Designing a minibinder against a CGGC domain-containing protein

The target is a bacterial CGGC domain-containing protein.

Target sequence: MAQQERTEKKNGCLAQPGKEKDMKKIAMLNCLKANEICTGASCFRAFLRKEKSFERYRNEETELAAFFRCNGCGRDPLTDAGIQEKLQRLQEEHIEVVHVGVCTKDRAGKRCETIQKIVEQLESRGISVVDGTH

Starting binder sequence: GRYSSQILVIVMMVEYIYQSLLNIDITREQQIEVAQRLMRETDGDPEAAADLLVQEYREAAAS

All structures and outcomes here come from computation, and none has been measured in an experiment.

The starting binder is our first reference, the design a candidate has to beat. The swap Y16N is predicted to reduce affinity. In binder helix 1, Tyr16 hydrogen-bonds to the target's Asn35 and Cys38 backbone while lying against Asn35, Thr39, Phe67 and Arg69. Asn16 finds hydrogen bonds to Asn35, Arg69 and the Thr39 backbone, but packs only against Phe67. The new bonds apparently cannot make up for the ring's broad surface.

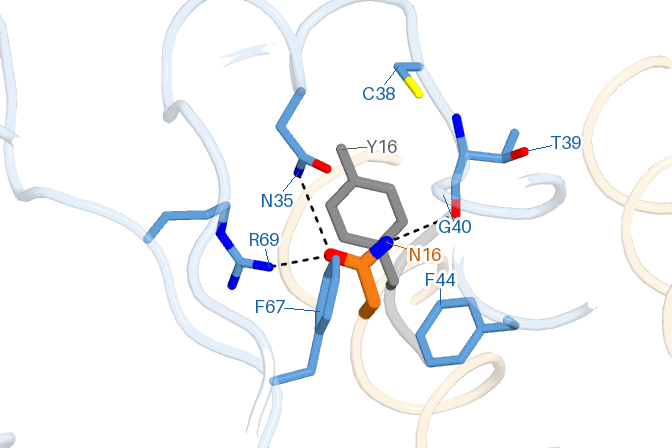
Y16N, with the old side chain in gray, the new one in orange, and target residues including Asn35, Thr39, Phe67 and Arg69 in blue. Only one of the repeated predictions is pictured each time, with dashes for its possible hydrogen bonds; some don't hold up in repeat predictions, and the text doesn't count them.

Following I7F, the binder is expected to hold the target more tightly. Ile7, in helix 1, has no stable partner, whereas the larger Phe7 reaches the target's Cys13. Nearby, binder Arg2 and Ser4 gain backbone-to-backbone hydrogen bonds with target Ala15 and Cys13, and binder Gln6 meets target Leu48. The ring may help settle the binder's N-terminus along this target loop. This candidate becomes the reference.

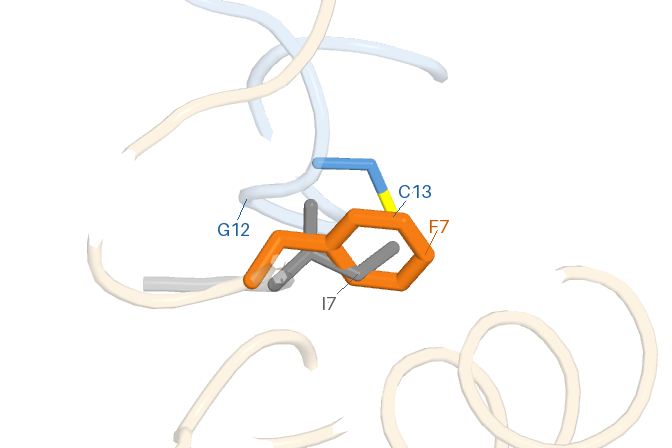
I7F beside target Gly12 and Cys13, with the old binder laid onto the new pose.

Y16T is modelled as a large regression from the reference. Of the tyrosine's target partners, Thr16 keeps only Phe67, probably because it is too short to reach the hydrogen-bonding groups. The binder shifts, and although its Ile17, Ser20 and Leu21 pick up contacts, its Arg2, Ser4 and Phe7 let go of the target loop.

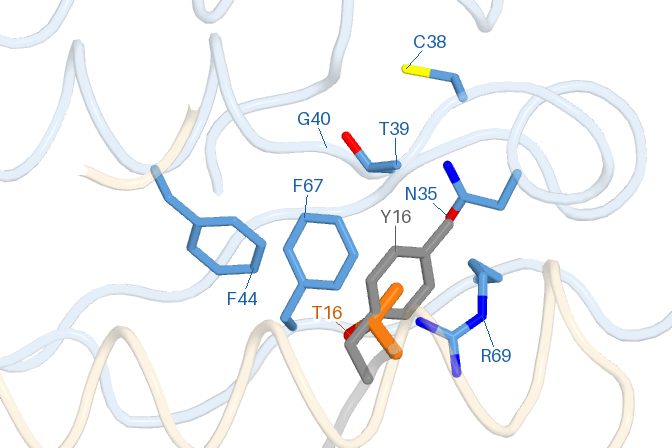
Y16T among target residues including Asn35, Cys38, Thr39 and Phe67.

Were the binder to take on S20D, the predicted result would be a large loss of binding. Ser20, in helix 1, only grazes the target's Asn35 and Arg69, while Asp20 forms a salt bridge with Arg69. That looks attractive in isolation, but the binder moves and its Arg2, Ser4 and Phe7 lose their loop contacts. The charge pair seems to come at the expense of the overall fit.

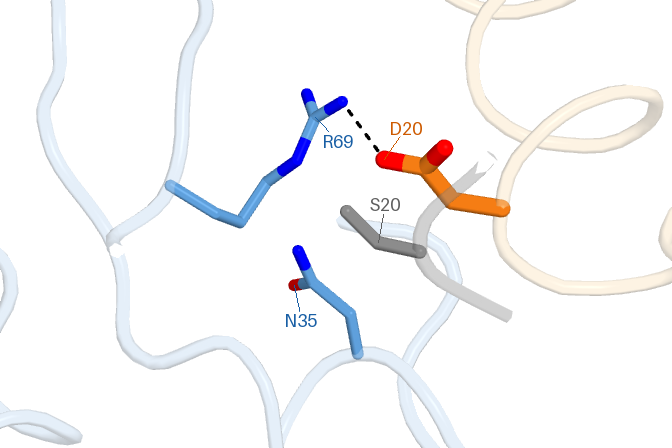
S20D with target Asn35 and Arg69.

What Y57Q does to computed binding is reduce it. Tyr57, in binder helix 3, rests against the target's Thr39, which Gln57 hardly reaches. Binder Val54 also loses Thr39, though Leu21 gains target Cys38. A flexible amide is probably a poorer cover for this threonine than the tyrosine is.

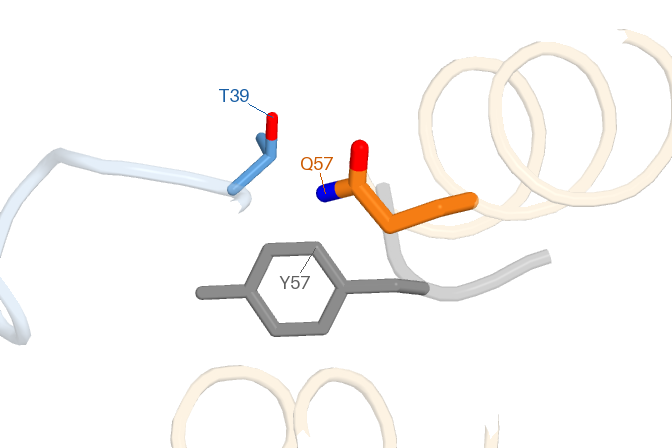
Y57Q next to target Thr39.

The prediction for Y16L is a sharp drop in affinity. Leu16 still packs against the target's Thr39 and Phe67, but its side chain cannot hydrogen-bond, and it misses Asn35 and Arg69. Binder Val54 also comes off Thr39. Hydrophobic bulk alone appears insufficient at this partly polar site.

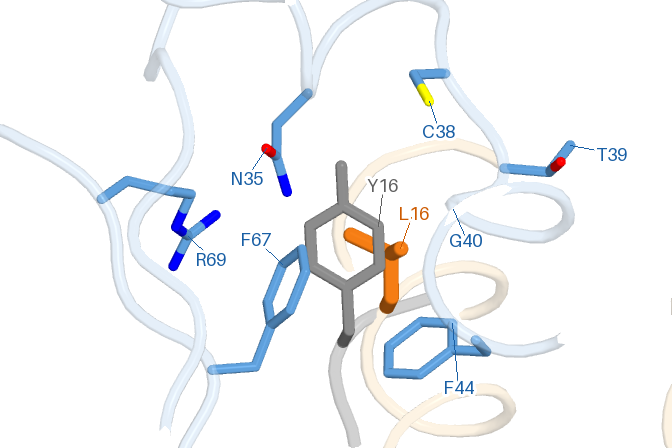
Y16L with target residues including Asn35, Thr39, Phe67 and Arg69.

Following G1Q/Q6R, the binder is expected to bind about as tightly as the reference. The terminal Gly1 brushes the target's Ala15 and Glu20, and Gln1 has no lasting contact. In helix 1, Arg6 keeps the packing of Gln6 against target Leu48 and adds a hydrogen bond to its backbone, while binder Glu47 also meets Leu48. The swaps may each be neutral or may cancel, and neither is kept.

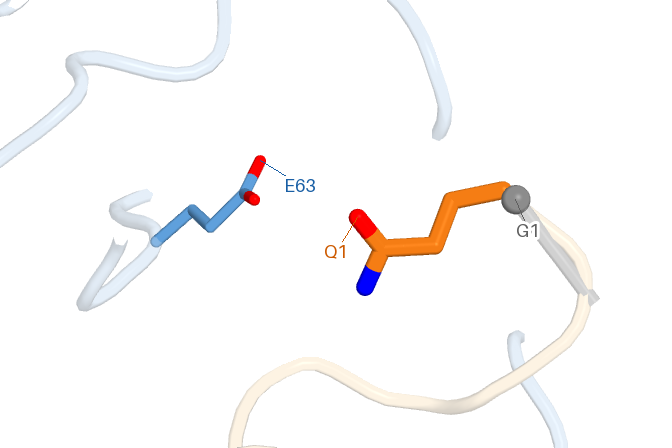
G1Q, shown with target Glu63.

G1H comes out as a large predicted regression. His1 makes no stable contact in place of the glycine's faint ones, and binder Arg2, Ser4 and Phe7 lose their hold on the target loop. The local contacts do not explain why histidine costs so much when the candidate carrying glutamine here holds level.

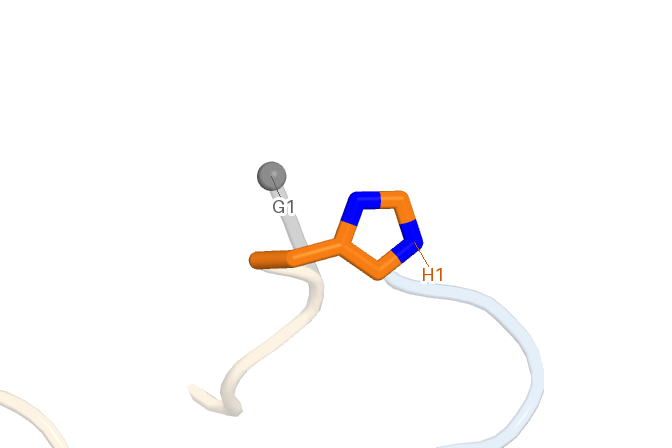
G1H, with the old binder laid onto the new pose and no target residue near enough to draw.

Were the binder to adopt M12Y/P46F, modelled binding would fall steeply. In the reference, Met12 of helix 1 lies against the target's Phe44, Leu64, Ala65, Ala66 and Phe67, and Pro46 of helix 3 just reaches target Leu48. The candidate cannot be placed reliably on the target, so there are no new contacts to read. Crowding by an aromatic ring is plausible, but we cannot assign it to either swap.

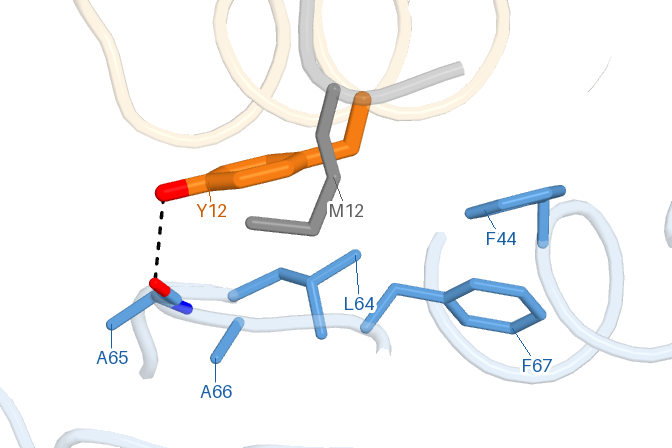
M12Y with target Phe44, Leu64, Ala65, Ala66 and Phe67.

The computed effect of Q6E/Y57F is to reduce binding greatly. Glu6 packs against target Leu48 as Gln6 does, but Phe57 loses the tyrosine's contact with target Thr39. The binder repositions, and its Arg2, Ser4 and Phe7 disengage. The added negative charge, the missing hydroxyl or both could be responsible.

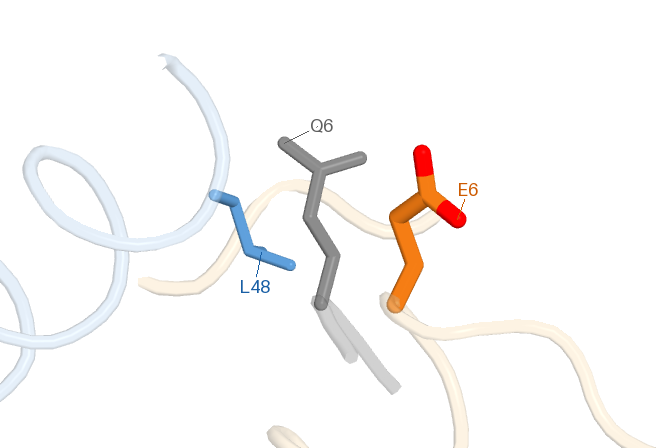
Q6E beside target Leu48, with the old binder laid onto the new pose.

R2M is predicted to lower affinity. Arg2, in the binder's N-terminal loop, pairs its backbone with that of target Ala15, whereas Met2 has no steady partner. Binder Ser4, Phe7 and Met39 also lose contacts with that target loop. Methionine has the same backbone groups, so the side chain presumably matters indirectly, by influencing how the terminus lies.

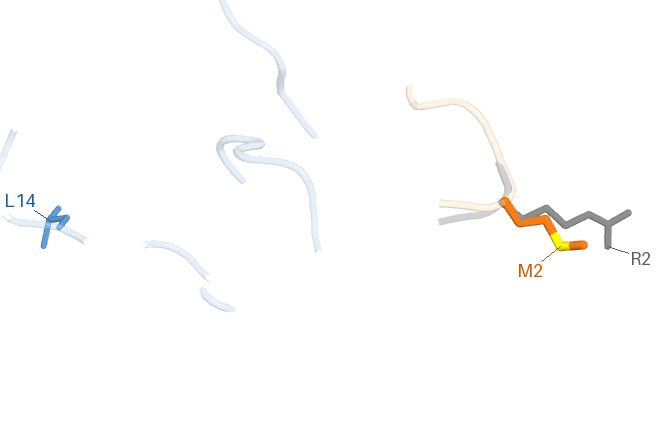
R2M near target Leu14.

Following S4M, the binder is expected to bind far less tightly. Ser4, also in the N-terminal loop, hydrogen-bonds to the backbone of target Gly12 and Cys13. Met4 holds neither, the binder shifts, and its Arg2 and Phe7 lose their contacts too. A small polar residue probably suits this close approach of backbones better than a long hydrophobic one.

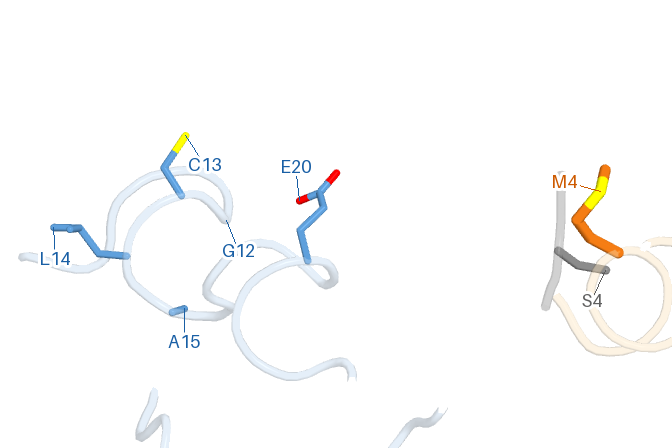
S4M with target Gly12, Cys13, Leu14, Ala15 and Glu20.

M12S is a large computed regression from the reference. Serine replaces the methionine that spans the target's Phe44 and Leu64 through Phe67, and no dependable binding arrangement emerges. Because this swap comes alone, it suggests that the binder needs substantial nonpolar surface at position 12.

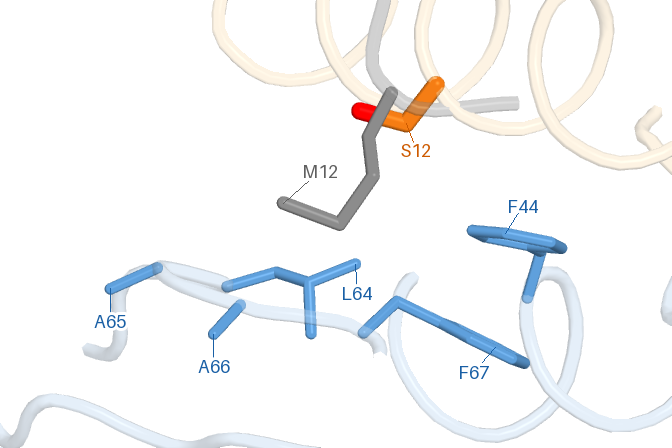
M12S with target Phe44 and Leu64 through Phe67.

Were the binder to take on Y16Q, we would expect a loss of binding. Gln16 hydrogen-bonds to the backbone of target Asn35 and Cys38 and packs against Asn35, Thr39 and Phe67. Even so, the binder moves, gaining bonds from its Gln19 and Ser20 to target Arg69 but releasing the loop around Cys13. At position 16, the amides keep hydrogen bonds and lose less against their references than threonine or leucine, which suggests that polar reach matters alongside packing.

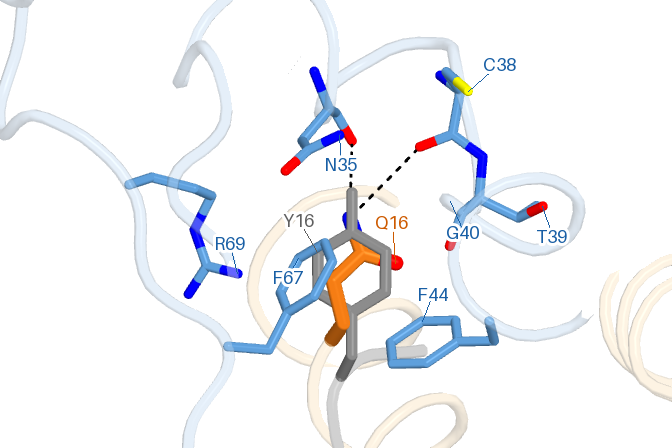
Y16Q among target residues including Asn35, Cys38, Thr39 and Phe67.

What A50I does to predicted binding is improve it. Ala50, in helix 3, makes no consistent contact, while Ile50 reaches Ala41, Phe44 and Arg45 on a target helix. The larger branched side chain likely fills a gap over this surface. Binder Leu8, Ile17 and Ser20 also gain contacts with target Glu63, Thr39 and Arg69 respectively, while Leu21 leaves Thr39. The reference now carries I7F/A50I.

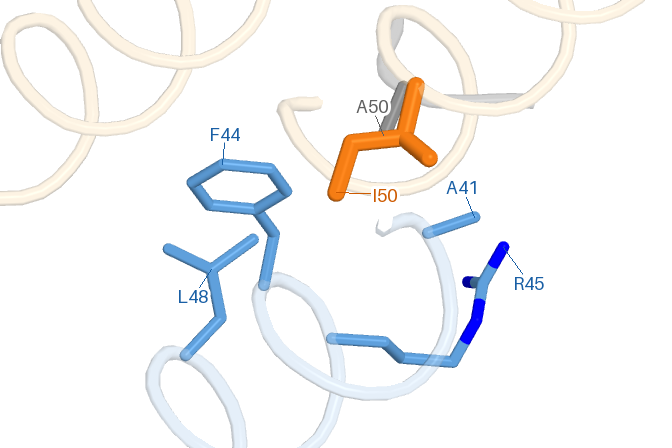
A50I with target Ala41, Phe44, Arg45 and Leu48.

M12I/P46A is predicted to enhance affinity. Ile12 gives up the target's Phe44 but still covers Leu64 through Phe67, and Ala46 rests on target Leu48 as Pro46 does in the current reference. Binder Met39 gains target Asn11, and Ser20 now bonds to target Arg69 through its own backbone, while Tyr16 loses its Cys38 bond and Thr39 packing. Isoleucine may fit the patch more compactly, or alanine may let helix 3 settle differently, but the contacts do not decide this and neither swap is tested alone. Both are kept.

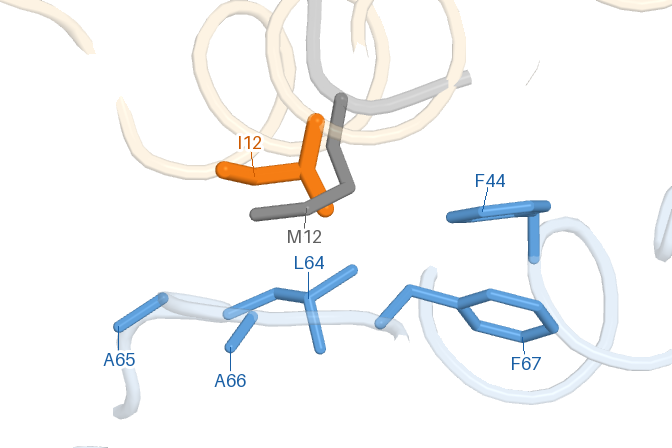
M12I with target Phe44, Leu64, Ala65, Ala66 and Phe67.

The best design overall carries I7F/M12I/P46A/A50I. It is predicted to bind far better than the starting binder, and its interface is modelled with confidence.

Final binder sequence: GRYSSQFLVIVIMVEYIYQSLLNIDITREQQIEVAQRLMRETDGDAEAAIDLLVQEYREAAAS

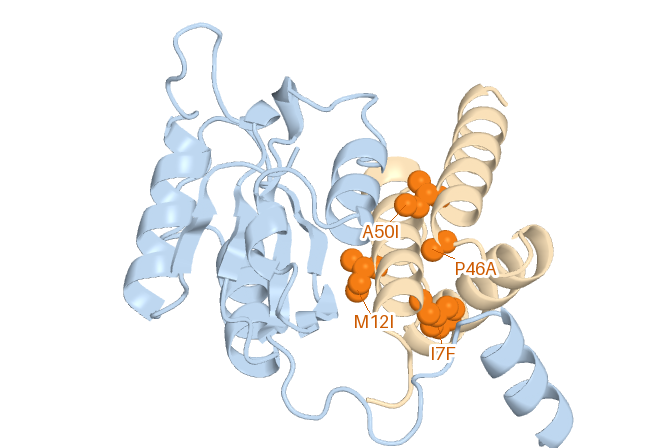
The final complex, with the target in pale blue, the binder in pale orange, and side chains that differ from the start as orange spheres.

Against this target, the predictions favor a hydrophobic center built from binder Val9, Ile12, Met13 and Ile50. Together these cover the target's Ala41, Phe44, Phe47 and Leu48 and the stretch from Leu64 to Phe67. Position 12 does well with a medium-sized nonpolar side chain, and position 50 does better with isoleucine than with alanine. Beside this center, a small residue at 46 meets target Leu48, and the acidic Glu47 and Asp51 pair with the target's Arg45, Glu47 also with Arg49, although no swap tests those salt bridges.

On one flank, the predictions favor an N-terminus lying along the target loop from Gly12 to Ala15, with arginine at binder position 2, a small polar serine at 4 and an aromatic ring at 7. Many of the weaker candidates lose this attachment, even when the swap is far away in the sequence. On the other flank, they favor tyrosine at 57 against target Thr39, serine at 20 near target Arg69, and tyrosine at 16. Tyr16 outranks every replacement tried, though in the final model it retains only its packing against target Phe67.

The changes to avoid, by these predictions, are serine at binder position 12, smaller side chains at 16, glutamine at 57, methionine at 2 or 4, histidine at 1, and the combinations M12Y/P46F and Q6E/Y57F. Aspartate at 20 is disfavored as well, despite its salt bridge, so a new contact is best judged by whether the rest of the interface stays in place.